# Mutating a minibinder against an Actinoplanes FHA domain-containing protein

The target is an FHA domain-containing protein from Actinoplanes.

Target sequence: MPTLTAPPAVATPVTGQWTATIAADRAYFEENAIEGVTFPAEAPERTVTLPAPQVRIGRRSTSKGTDPEIDLADSDPGVSHSHALLTLSVDGVWLVSDLGSTNGTYLNAEQQPLGAGQTRQLKGGDQVHVGAWTTITLHAP

Starting binder: SLEEEEEEEDEEAYQDFLDNLFRIIEYYMRKLASGNLSPEERREIYKRLRKTLAKVFENYRRGLEIRRALYQRNRELYRALRRAQ

Predicted complex (target, then binder):
């Protein structure tokens, strides 16, 4: 089985597929108040196609066996190994939930992170904030 | 075992929590030690420290709640798979 990692930064979406842009977000970083870490000087954006039916967001670890589709191990130290999950529902709606992350998962401008049992619907343009500075922006096809 | 995996996840989360806690305390202690702070500036630093620490504790507690729910679901799935055999 191939190791699941984030696709190359430049991906052409297939008709009918959602994509996500992954970027370091200074506004989130400053609002998130994770003190003692420094916003990166160079943090290129990348856009990936979301593979159905699940996209794990986190940091890879060979010792723990985690291999997330959106792997932030090299870009954001505030992201947990098993941080958040995107799930495509049978109704064709992408959902987001937190997997027990240390620093929380925030949707859009919300001040409270996702909690236990909270699974939220996503639409095009929604932003999922994780870690110290990472924002994942969803794009509908 | 499931119990061993759960303990490892909880230990990692606890170590992350401690790392966050020490980093934040060290950061604000350095700001307080920087000198030439007015009483108002010192009060603002303490206010931010308290707010940030509260968030760290809240996030740790929230992560525990989420993980407890996931552990329960995993046990239910494991039992269901065993009954199907």
């Amino acid at each position: 089985m191939p190791t699941l990692t984030a696709p190359p930064a430049v991906a052409t979406p297939v008709t009918g597929q959602w994509t996500a842009t992954i970027a370091a977000d200074r506004a989130y970083f400053e609002e998130n108040a994770i003190e003692g870490v420094t916003f990166p000087a160079e943090a290129p954006e990348r856009t990936v196609t979301l593979p159905a039916p699940q996209v794990r967001i986190g940091r890879r670890s060979t010792s723990k066996g985690t291999d997330p589709e959106i792997d932030l191990a090299d870009s954001d130290p505030g992201v947990s190994h098993s941080h958040a999950l995107l799930t495509l529902s049978v109704d064709g709606v992408w959902l987001v939930s937190d997997l027990g992350s240390t620093n929380g998962t925030y949707l859009n401008a919300e001040q409270q992170p996702l909690g236990a049992g909270q699974t939220r619907q996503l639409k095009g343009g929604d932003q999922v904030h994780v870690g110290a500075w990472t924002t994942i922006t969803l794009h509908a096809p | 075992s499931l119990e061993e995996e759960e303990e490892e996840e909880d230990e990692e989360a606890y170590q992350d929590f401690l790392d966050n806690l020490f980093r934040i305390i060290e950061y604000y202690m350095r700001k307080l030690a920087s000198g030439n702070l007015s009483p108002e500036e010192r009060r603002e630093i303490y206010k931010r420290l308290r707010k940030t620490l509260a968030k760290v504790f809240e996030n740790y507690r929230r992560g525990l709640e989420i993980r407890r729910a996931l552990y329960q679901r995993n046990r239910e799935l494991y039992r269901a798979l065993r009954r199907a055999q």

Every structure and binding outcome here is a computer prediction, not a measurement.

## Step 1: Leu70→Val

Leu70, on the binder's second helix, rests against target Leu99. Shortening it to valine is computed to be unfavorable, so the parent sequence, the best design so far, stays. Val70 has no lasting contact, probably because it cannot reach that hydrophobic partner.

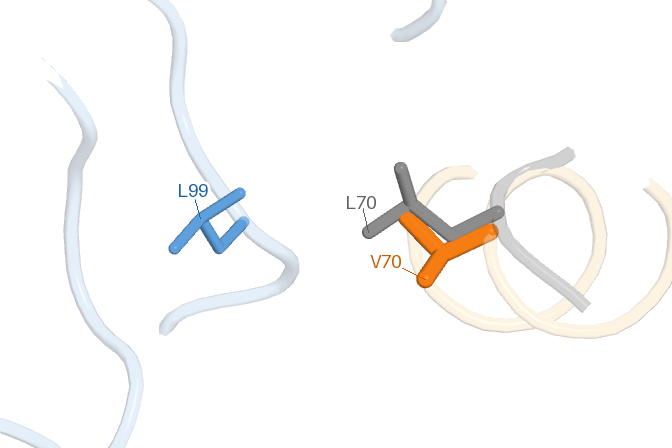
Leu70→Val beside target Leu99, with the old side chain gray, the new one orange and the target blue. Only one of the repeated predictions is pictured each time, with dashes for its possible hydrogen bonds; the text follows the consensus of the predictions, so the two can differ.

## Step 2: Glu12→Gln and Asp16→Glu

On the first helix, Glu12 forms a salt bridge with target Lys64 and a hydrogen bond with target His81, while Asp16 hydrogen-bonds to target Thr102. Predicted affinity is essentially unchanged, and neither mutation is kept.

Glu16 adds bonds to target Arg59, Ser80 and His81, but binder positions 9 and 12 lose their salt bridges to target Lys64. Gains and losses may cancel.

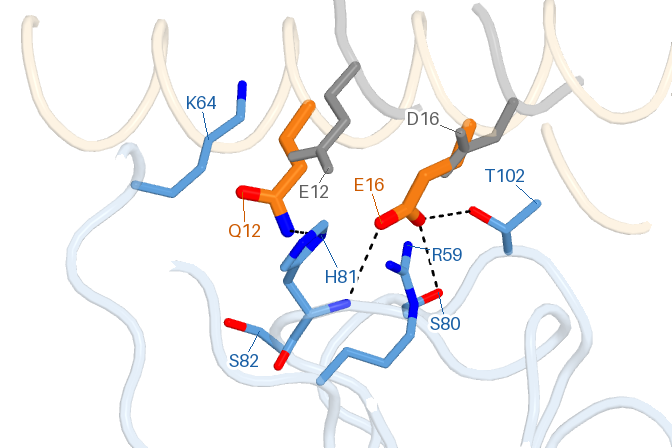
Glu12→Gln and Asp16→Glu with target Arg59, Lys64, His81 and Thr102.

## Step 3: Asn59→Tyr

Asn59, on the second helix, grazes the target's Ser101–Asn103 loop. With tyrosine, predicted affinity is far lower, and the mutation is dropped. No reliable binding arrangement emerges; the ring may be too bulky here.

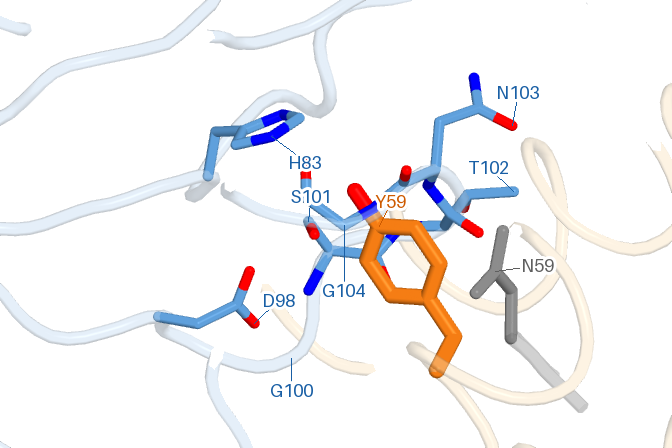
Asn59→Tyr overlaid on the parent pose, near target Ser101, Thr102 and Asn103.

## Step 4: Asp16→Ser and Arg62→Glu

Binder Asp16 bonds to target Thr102, and Arg62 on the second helix leans on target Pro113 and Gly115. The pair is computed to be strongly unfavorable and is discarded. The binder's placement becomes uncertain, and either serine's shorter reach or the charge reversal could be responsible.

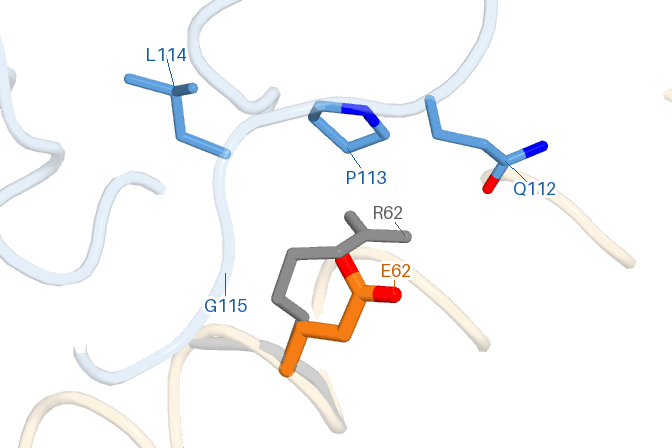
Arg62→Glu overlaid on the parent pose, near target Pro113 and Gly115.

## Step 5: Glu9→Ser and Ile66→Arg

The first helix's Glu9 pairs with target Lys64, while the second helix's Ile66 nestles among target Asp98, Leu99, Gly100, Gly115 and Ala116. Predicted affinity falls sharply, so the parent sequence stands. No convincing complex forms, perhaps because a charge is costly to bury in that niche, though removing the salt bridge may also matter.

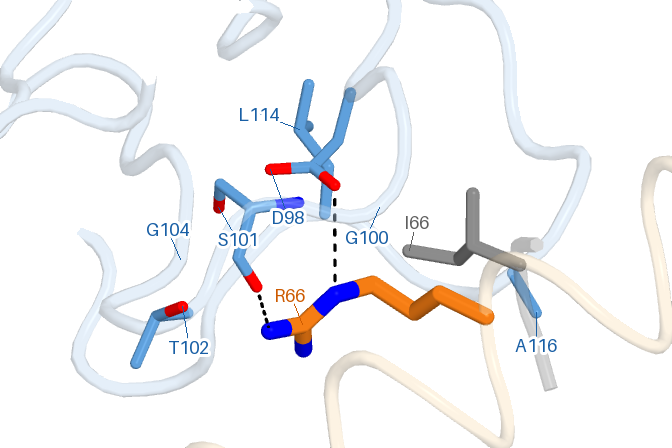
Ile66→Arg among target Asp98, Gly100 and Ala116.

## Step 6: Ala13→Leu, Arg23→Tyr and Asn59→Arg

Binder Ala13 and Asn59 both brush target Thr102. Arg23, on the first helix, bonds to the backbone of target Glu35 and lies against target Gly36 and Val37. The trio is computed to be highly unfavorable and is set aside. With no dependable pose, crowding and a lost backbone bond are both plausible causes.

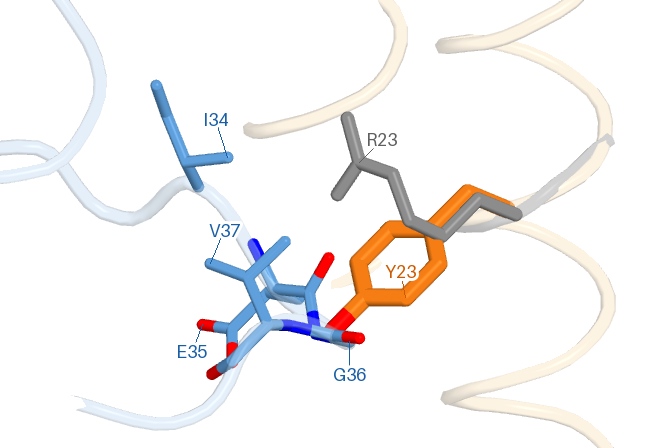
Arg23→Tyr overlaid on the parent pose, beside target Glu35, Gly36 and Val37.

## Step 7: Asp16→Thr

This time binder Asp16, the partner of target Thr102, changes alone. Predicted affinity is much lower, and aspartate stays. The variant finds no clear placement. Since glutamate is tolerated in step 2, this position probably needs a carboxylate, although threonine's poor fit in helices could contribute.

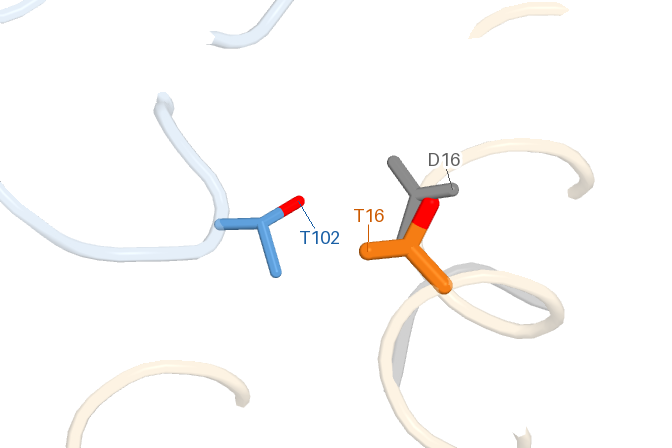
Asp16→Thr overlaid on the parent pose, next to target Thr102.

## Step 8: Tyr28→Arg, Thr52→Trp and Ile66→Tyr

Binder Tyr28 hydrogen-bonds to target Glu35, which binder Thr52 skims, and Ile66 fills its niche by target Leu99. Together the mutations are computed to be very unfavorable, and none survives. The complex is poorly defined; larger side chains may not fit, but no single one can be blamed.

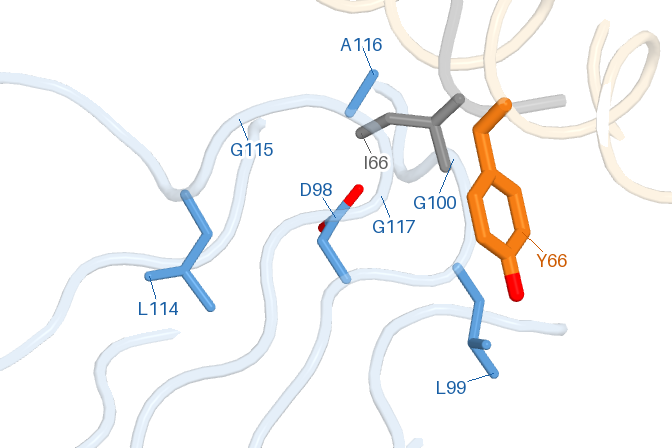
Ile66→Tyr among target Leu99, Gly100, Gly115 and Ala116.

## Step 9: Glu12→Leu and Asn20→Gly

Along the first helix, Glu12 engages target Lys64 and His81, and Asn20 hydrogen-bonds to target Asn103. Predicted affinity drops steeply, and the pair is rejected. No trustworthy pose remains. Both mutations remove polar groups, and glycine may also loosen the helix.

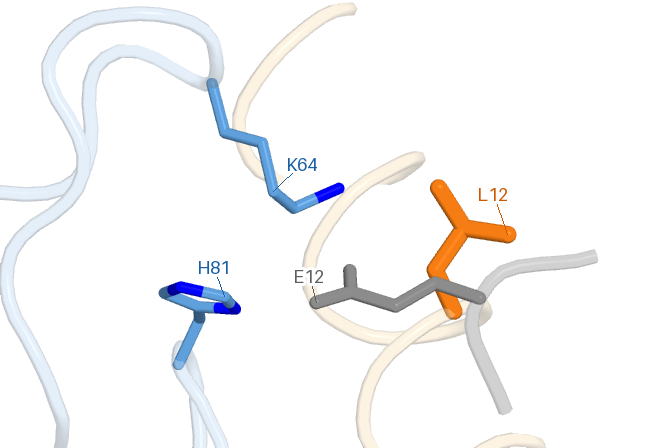
Glu12→Leu overlaid on the parent pose, near target Lys64 and His81.

## Step 10: Lys55→Glu and Gly63→Asn

On the second helix, Lys55 hydrogen-bonds to target Asn32, and Gly63 lightly meets target Gly100 and Ser101. The result is computed to be unfavorable and is not retained. The binder docks differently, with Glu55 disengaged and Asn63 against target Pro77. Perhaps the original pose lacks room for asparagine, or depends on the lysine's bonds.

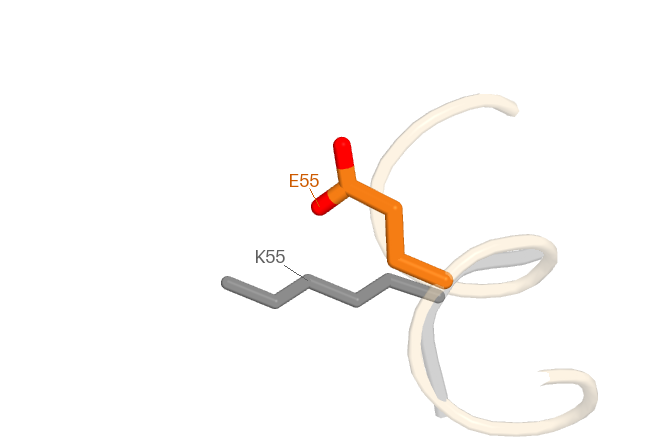
Lys55→Glu with the old binder overlaid on the new pose and no target residue close enough to draw.

## Step 11: Arg23→His

Binder Arg23 reaches along the target's Glu35–Val37 loop. Histidine lowers predicted affinity, so arginine remains. His23 makes no stable contact, the pose shifts, and binder Asn20 and Lys55 each lose a hydrogen bond. Arginine's length seems to help hold the binder in register.

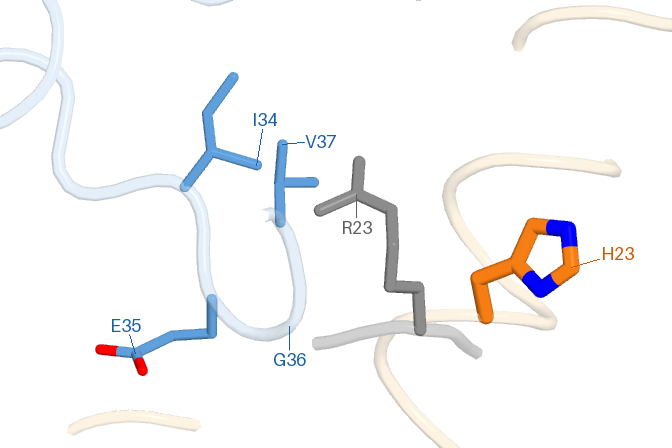
Arg23→His beside target Glu35, Gly36 and Val37.

## Step 12: Arg62→Glu

Binder Arg62, which lies against target Pro113 and Gly115, now changes by itself. The reversal is computed to be strongly unfavorable and is dropped. Again no definite pose appears, so this mutation could suffice to explain step 4. Glutamate may cover the proline less well or be repelled by target Asp98.

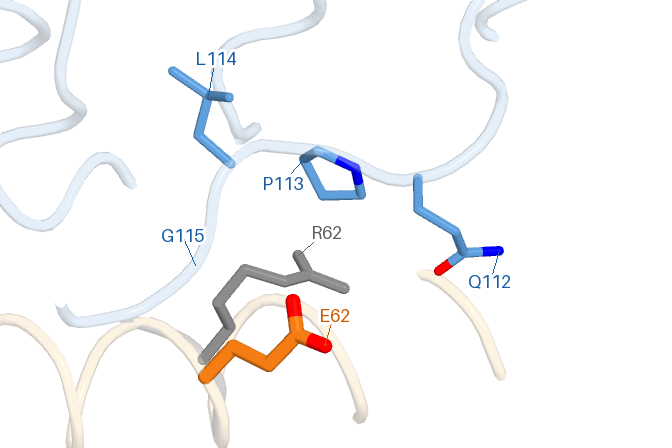
Arg62→Glu overlaid on the parent pose, along target Gln112–Gly115.

## Step 13: Glu8→Val

Glu8, early in the first helix, has no persistent target contact. Predicted affinity is higher with valine, which joins the parent sequence. Val8 only grazes target Ser63, while binder Lys55 and Arg62 each give up a contact, so the contacts do not explain the gain.

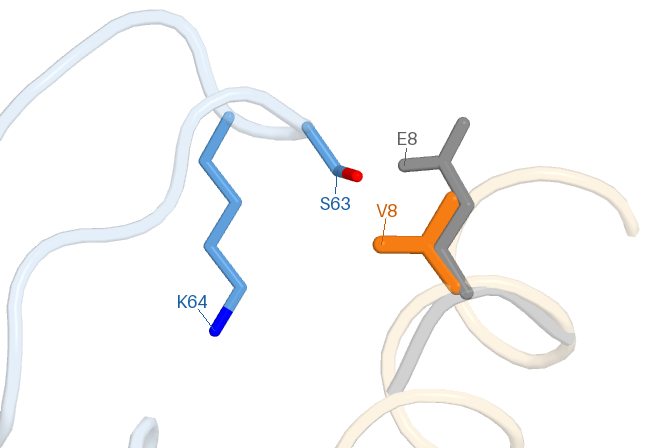
Glu8→Val near target Ser63 and Lys64, with the old binder overlaid on the new pose.

## Step 14: Glu12→Leu, Tyr27→His and Lys55→Arg

Binder Glu12 now contacts target Ser61, Lys64 and His81. Binder Tyr27 rests on target Glu35 and Gly36, and binder Lys55 brushes target Asn32 and Tyr106. The combination is computed to be favorable, and all three mutations carry forward.

Leu12 lies against target Lys64 and His81, while binder Glu11 takes over the salt bridge. His27 keeps contact with target Gly36, and Arg55 skims target Ala33 and Glu35. Nonpolar packing beside a relocated salt bridge may help, though the credit cannot be divided. Leucine's acceptance here suggests that Asn20→Gly is the greater liability in step 9.

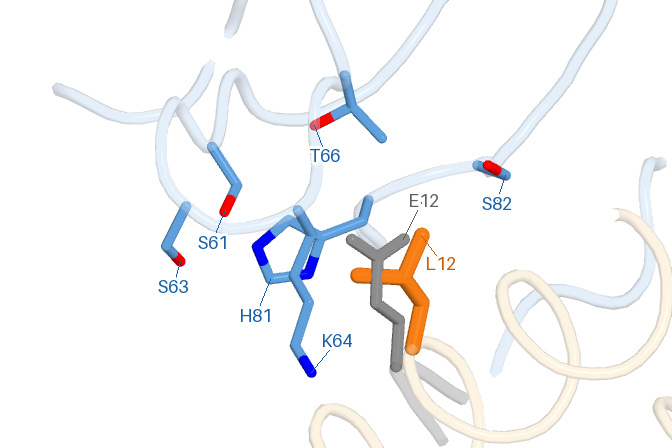
Glu12→Leu with target Ser61, Lys64 and His81.

## Step 15: Asn36→Gly and Val56→His

Neither Asn36, in the binder's connecting loop, nor Val56, on its second helix, steadily touches the target. Predicted affinity rises, and both mutations enter the parent sequence. Gly36 still has no partner, His56 just reaches target Thr102, and binder Arg23 gains a bond to the backbone of target Pro77. The benefit may be indirect, through an easier turn or a small adjustment in seating.

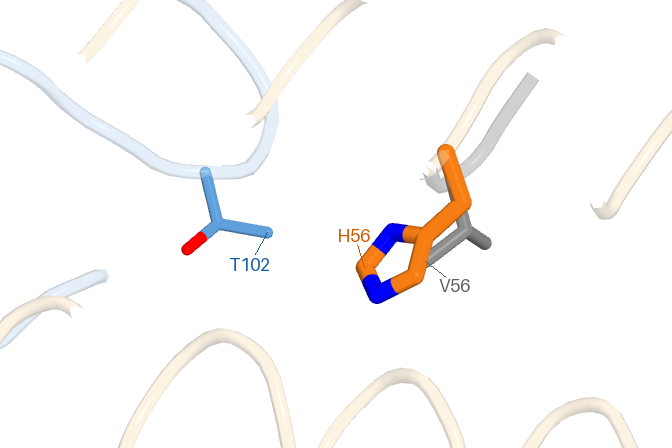
Val56→His next to target Thr102.

## Step 16: Leu12→Tyr and Ile66→Thr

Binder Leu12 sits against target Lys64 and His81, and binder Ile66 occupies its usual niche. Predicted affinity is far lower, so both stay. Tyr12 hydrogen-bonds to target Ser61 and Ser63 but leaves target Lys64. Thr66 loses target Asp98 and Gly115, and binder Arg62 slips off target Pro113. An underfilled niche is a likely cause, although tyrosine may share the blame.

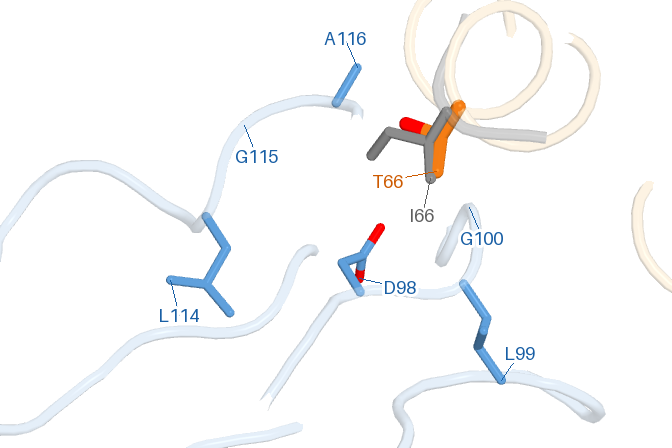
Ile66→Thr among target Asp98, Leu99, Gly115 and Ala116.

## The final design

The best design comes from step 15 and carries Glu8→Val, Glu12→Leu, Tyr27→His, Asn36→Gly, Lys55→Arg and Val56→His. Its predicted affinity is far higher than the starting binder's, and its interface is modelled with confidence.

Final binder: SLEEEEEVEDELAYQDFLDNLFRIIEHYMRKLASGGLSPEERREIYKRLRKTLARHFENYRRGLEIRRALYQRNRELYRALRRAQ

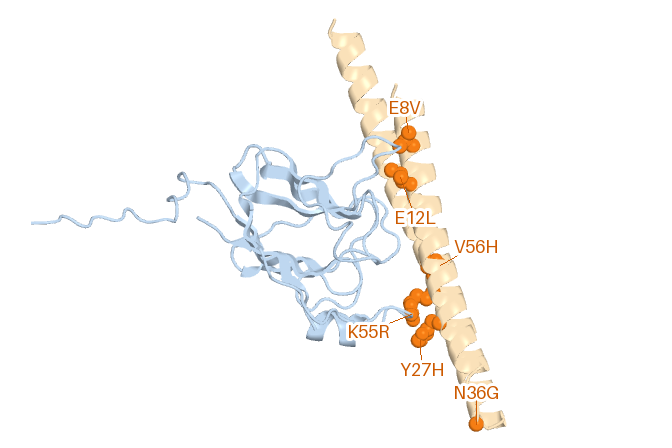
The final complex, with the target pale blue, the binder pale orange and the mutated side chains as orange spheres.

## What this target wants from a binder

On the binder's first helix, the predictions favor a carboxylate at 16, facing target Arg59 and His81, and a long arginine at 23, spanning target Gly36, Val37 and Pro77. Binder Asn20 and Tyr28 supply hydrogen bonds to target Asn103 and Glu35, though neither is tested alone. Near target Lys64, the favored arrangement combines nonpolar Val8 and Leu12 with a salt bridge from binder Glu11.

On the second helix, the predictions favor Arg62 against target Pro113, a hydrophobic residue like Ile66 between the target's Leu99 and Ala116 loops, and the full reach of Leu70. They argue against threonine at 16, shorter residues at 23 or 70, bulk at 59 and negative charge at 62. Glycine at 20 and polar or oversized residues at 66 also look risky, though that evidence comes only from combined mutations.